Biochemist: How does a minibinder hold a site that combines a strand's polar backbone with greasy and charged side chains? The target is a DUF2653 domain-containing protein from Bacillaceae.

Its sequence is: MKIFFDEQDVANAICVYVADLEGIRPESVQIEFQFNEDDGVSCDVSANHRNLVYFEQQISDAIGFYLDEIHRFSSYSMEIIIGFDEDEGITSEIAFTYS

The starting binder is: NANKIIVVALENVRVTLHLDEEGEITVHFNVSPEGITEEELEETMRLVLEAIKELYGGKGKEAQIREDLRMIRILLQGYVKKQ

Structural biologist: The binder pairs its third strand with the target's N-terminal strand and lays its second helix alongside. Every structure and binding effect here is computed, not measured. Each design is compared with the baseline, the best so far.

Biochemist: What does Met71Phe do in that helix?

Structural biologist: Met71 touches target Met1, Phe73 and Phe96. The edit is computed to be neutral. The ring trades Phe96 for Tyr76, apparently an even exchange.

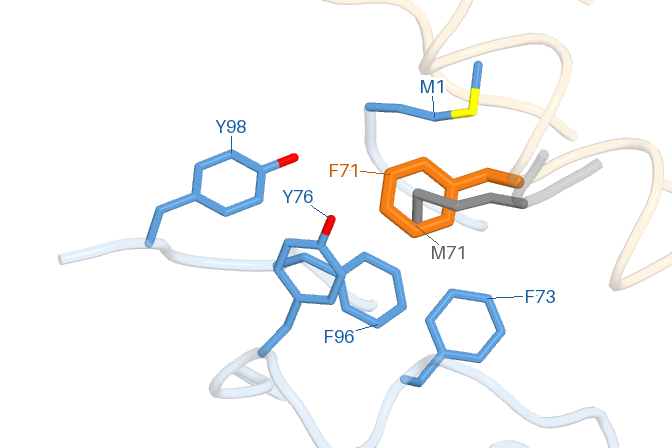
Met71Phe, old side chain gray and new orange, with target Met1, Phe73, Tyr76 and Phe96 in blue. Throughout, dashed lines are the polar contacts of just the one model drawn; the text goes by what most predictions agree on, which may be fewer bonds.

Biochemist: And His28Lys, on the pairing strand?

Structural biologist: His28 rests against target Phe4 and hydrogen-bonds to Asp6. Predicted binding is about the same. Lysine keeps both partners, and its salt bridge to Asp6 may substitute for the hydrogen bond.

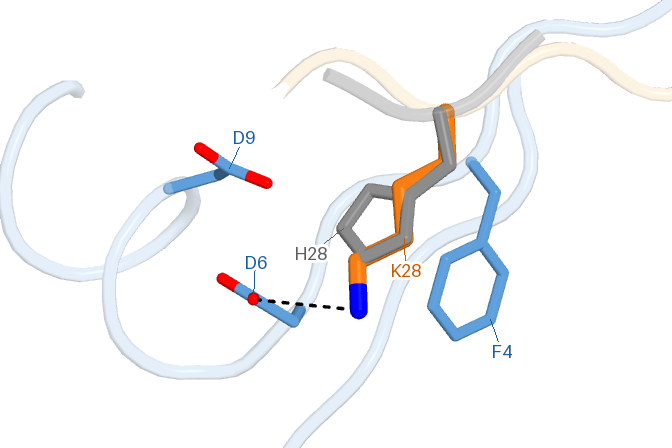
His28Lys with target Phe4, Asp6 and Asp9.

Biochemist: What about Thr26Gln + Ile74Leu?

Structural biologist: Strand residue Thr26 contacts target Lys2 and Phe4, while helical Ile74 meets Phe73. The pair is computed to make little difference. Leu74 retains Phe73, and Gln26 only Phe4. Binder Asp20 and Glu22 gain salt bridges to Lys2, perhaps offsetting binder Glu24's lost hydrogen bond.

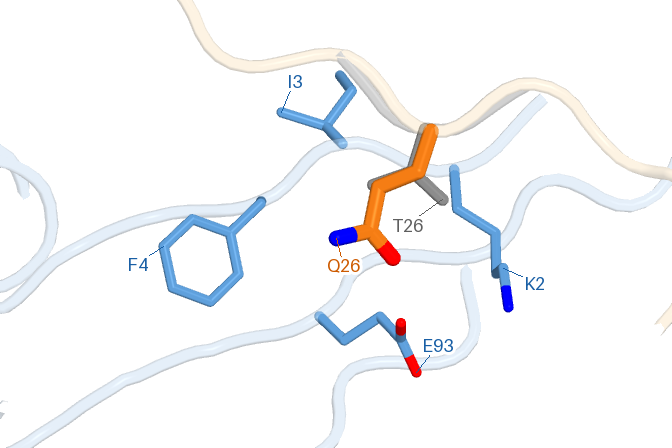
Thr26Gln with target Lys2, Ile3 and Phe4.

Biochemist: And Glu24Leu + Thr26Gln?

Structural biologist: Along the strand from Thr26, Glu24 touches target Met1 and Lys2 and hydrogen-bonds to Met1's backbone. Predicted affinity holds steady. Leu24 only grazes those residues, while Gln26 keeps threonine's partners. The same salt bridges to Lys2 appear, possibly compensating.

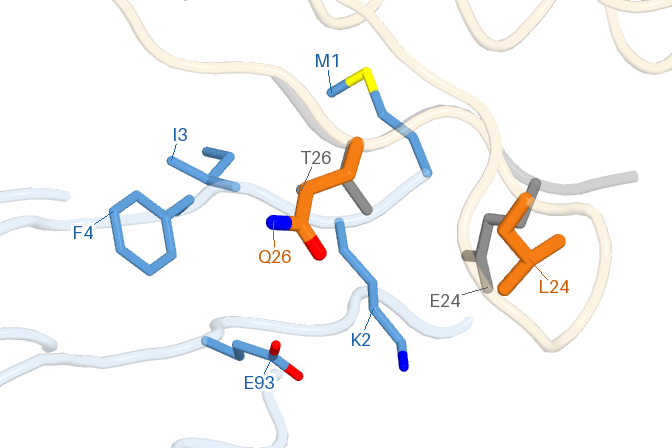
Glu24Leu + Thr26Gln with target Met1, Lys2 and Phe4.

Biochemist: How does Arg70Phe fare?

Structural biologist: Arg70 hydrogen-bonds from the helix to target Tyr76. This edit is computed to be neutral. Phenylalanine finds no lasting partner, and binder Leu75 loses target His71, so the arginine's bond seems dispensable.

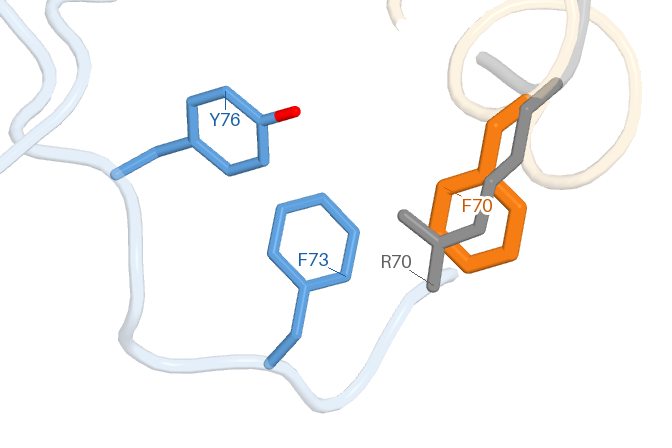
Arg70Phe with target Phe73 and Tyr76.

Biochemist: What of Phe29His, on the strand?

Structural biologist: Phe29 scarcely reaches target Asp9. Modelled binding hardly moves, leaving the start as the baseline. Histidine meets target Phe5, but binder His28 loses Asp6, which may cancel the gain.

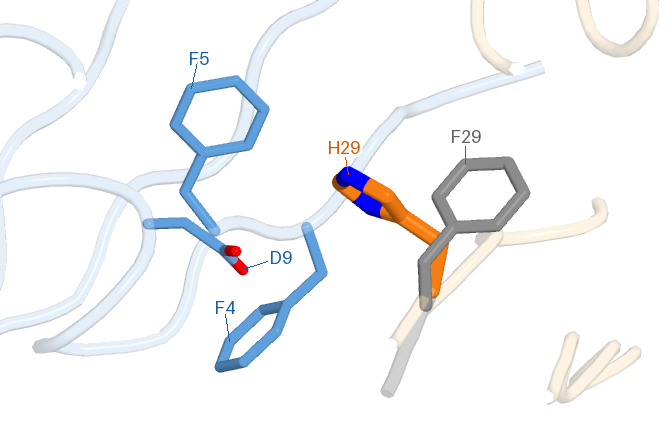
Phe29His with target Phe4, Phe5 and Asp9.

Biochemist: And Ile25Leu + Thr26Val?

Structural biologist: Ile25 pairs backbone to backbone with target Lys2, and Thr26 touches Lys2 and Phe4. This design is predicted to bind more tightly and becomes the baseline. Leu25 keeps the pairing and adds packing against target Met1, Val26 retains Lys2, and binder Asp20 forms a salt bridge with that lysine. Extra hydrophobic contact and valine's preference for strands could both help, but neither edit is isolated.

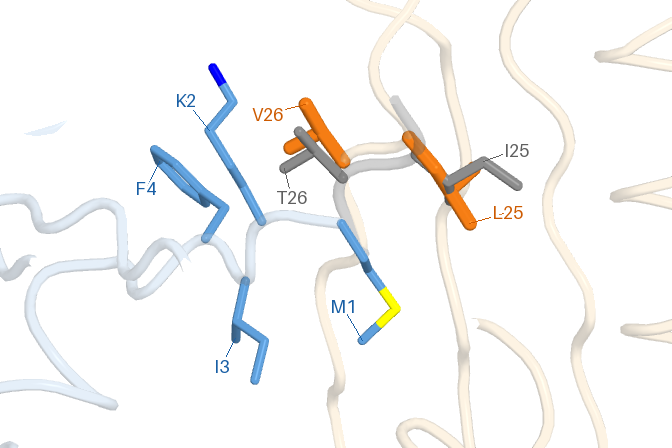
Ile25Leu + Thr26Val with target Met1, Lys2 and Phe4.

Biochemist: What happens with Glu24Arg + Asp68Arg?

Structural biologist: Both acids touch target Met1, Asp68 from the helix, and Glu24 also meets Lys2. The design is predicted to bind much more weakly. Arg68 still contacts Met1, but Arg24 loses it and puts positive charge beside Lys2. Repulsion is a likely cause, though either edit could contribute.

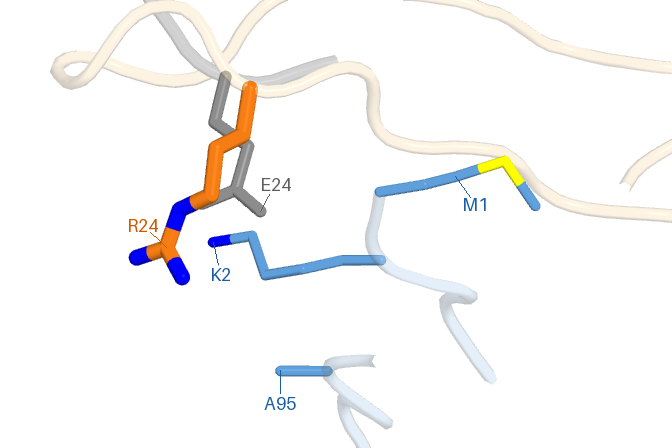
Glu24Arg with target Met1, Lys2 and Ala95.

Biochemist: And Lys81Ile?

Structural biologist: Lys81 sits in a loop without a persistent target partner. Computed binding is essentially unchanged. Isoleucine finds none either, probably being too distant.

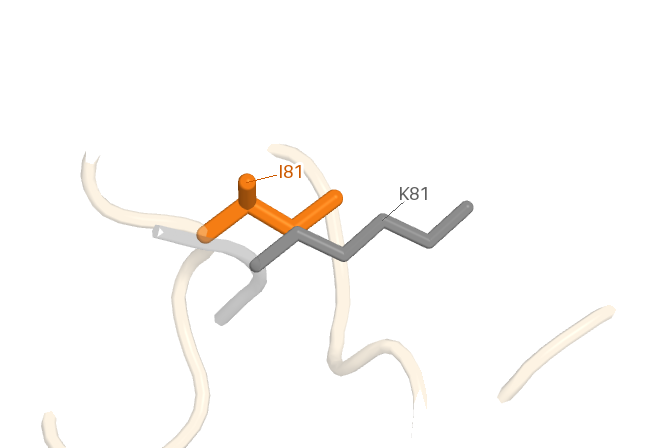
Lys81Ile, with no target residue near enough to draw.

Biochemist: How about Glu24Leu + Val27Ala?

Structural biologist: Both original residues touch target Met1, and Val27's backbone pairs with Lys2 and Phe4. Predicted affinity stays level. Binder positions 24, 25 and 27 all lose Met1, but alanine preserves the backbone bonds, which may matter more here than side-chain bulk.

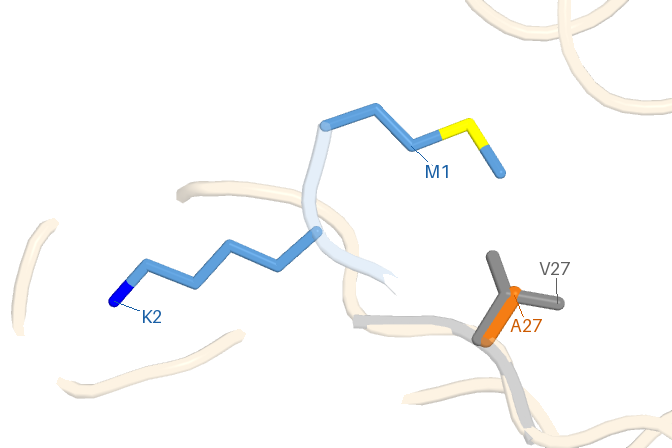
Val27Ala with target Met1 and Lys2.

Biochemist: What does Ile74Gln + Leu75Tyr do in the helix?

Structural biologist: Ile74 touches target Phe73, while Leu75 contacts Ile3, His71 and Phe73. The pair is computed to be strongly favorable and joins the baseline. Gln74 keeps Phe73 and hydrogen-bonds to the backbone of target His71 and Arg72. Tyr75 keeps leucine's contacts and also reaches target Leu67. Plausibly the amide satisfies exposed backbone while the ring fills hydrophobic space, though their shares are unresolved.

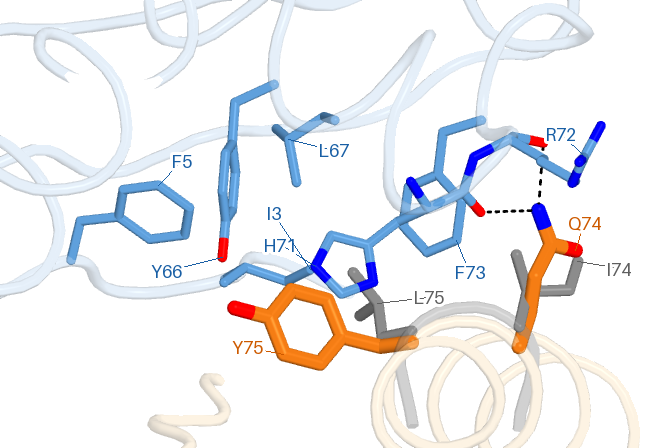
Ile74Gln + Leu75Tyr with target Ile3, Leu67, His71, Arg72 and Phe73.

Biochemist: And His28Met + Phe29Arg?

Structural biologist: In this baseline, His28 touches target Phe4 and hydrogen-bonds to Asp6 and Asp9, while Phe29 leans on Ile3. The edits are computed to be unfavorable. Met28 keeps only Phe4, and Arg29 exchanges Ile3 for a salt bridge to Asp9. Binder Asp68 and Tyr75 also lose target Met1 and Leu67, respectively. The bridge apparently cannot repay those losses.

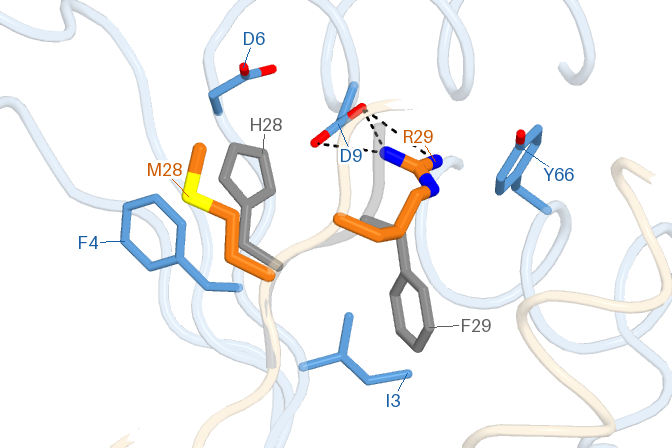
His28Met + Phe29Arg with target Ile3, Phe4, Asp6 and Asp9.

Biochemist: What about Tyr75Phe?

Structural biologist: Tyr75 nestles among target Ile3, Leu67, His71 and Phe73. Predicted binding is comparable, so tyrosine stays. Phenylalanine keeps those neighbors and adds Phe5, suggesting that the hydroxyl is unnecessary.

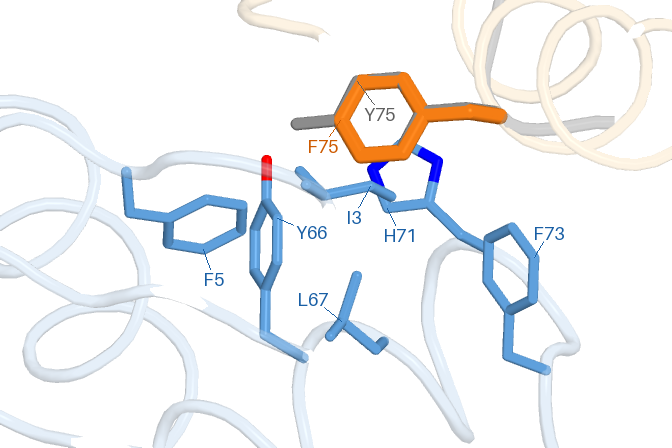
Tyr75Phe with target Ile3, Phe5, Leu67, His71 and Phe73.

Biochemist: And Gly78Pro?

Structural biologist: Gly78, late in the helix, only brushes target His71. The design is predicted to bind more tightly and becomes the baseline. Proline rests against His71. It often disrupts helices, but near this helix's end the added contact may outweigh that cost.

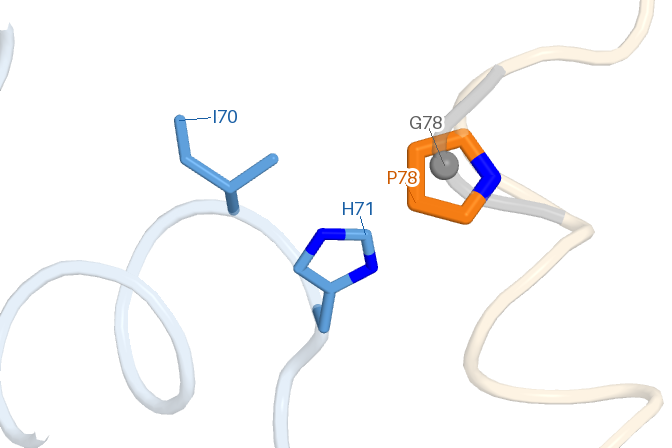
Gly78Pro with target Ile70 and His71.

Biochemist: How does Glu24Tyr + Tyr79Lys fare?

Structural biologist: Glu24 contacts target Met1 and Lys2, while helical Tyr79 hydrogen-bonds to target Tyr66 and touches His71. The design is predicted to bind more weakly. Tyr24 keeps only Lys2, Lys79 keeps only the Tyr66 bond, and binder Asp20 sits near the like-charged target Glu93. Since designs with Leu24 tolerate losing glutamate, lost His71 packing is a reasonable but unproven explanation.

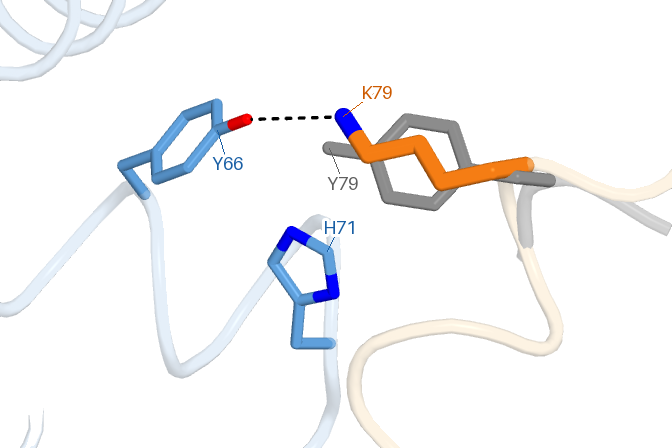
Tyr79Lys with target Tyr66 and His71.

Biochemist: And Pro78Tyr?

Structural biologist: Pro78 lies against target His71. The edit is computed to be neutral, so proline stays. Tyrosine touches both His71 and target Ile70, suggesting that contact here matters more than proline's rigidity.

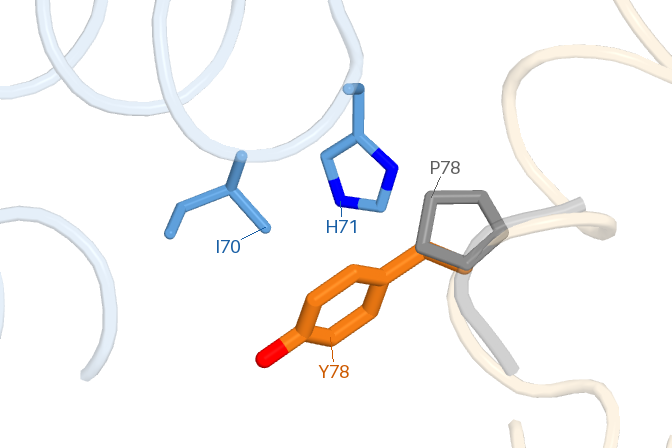
Pro78Tyr with target Ile70 and His71.

Biochemist: Which design ranks highest overall?

Structural biologist: The one carrying Ile25Leu + Thr26Val + Ile74Gln + Leu75Tyr + Gly78Pro. It is predicted to bind much more tightly than the start, with a confidently modelled interface.

Its sequence is: NANKIIVVALENVRVTLHLDEEGELVVHFNVSPEGITEEELEETMRLVLEAIKELYGGKGKEAQIREDLRMIRQYLQPYVKKQ

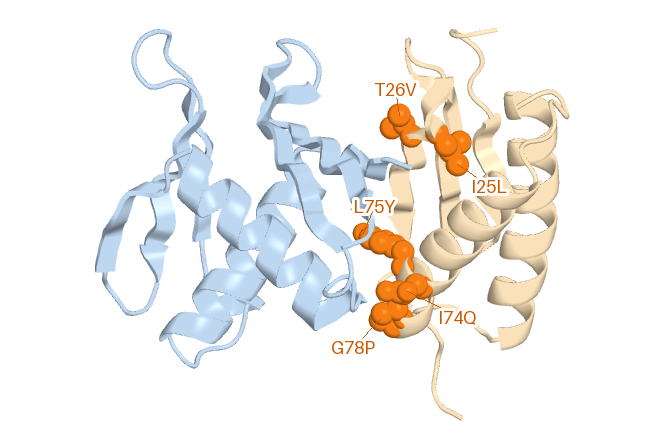
The final complex, target pale blue and binder pale orange, with side chains that differ from the start as orange spheres.

Biochemist: So what does this target want from a binder?

Structural biologist: The predictions favor a strand whose positions 25 and 27 pair with the backbone of target Lys2 and Phe4, with leucine and valine together at 25 and 26. They favor a hydrogen-bond donor at 28, histidine or lysine, facing target Asp6, beside a ring at 29.

On the helix, they favor glutamine at 74 for the target's backbone at His71 and Arg72, combined with tyrosine or phenylalanine at 75 reaching Leu67. Proline or tyrosine at 78 and tyrosine at 79 add packing around target His71. Binder positions 70, 71 and 81 each tolerate the replacement tried.

They disfavor combinations that put arginines near target Met1 and Lys2, give up the polar partner of Asp6 along with packing on Ile3, or strip contacts from Met1 and His71 together.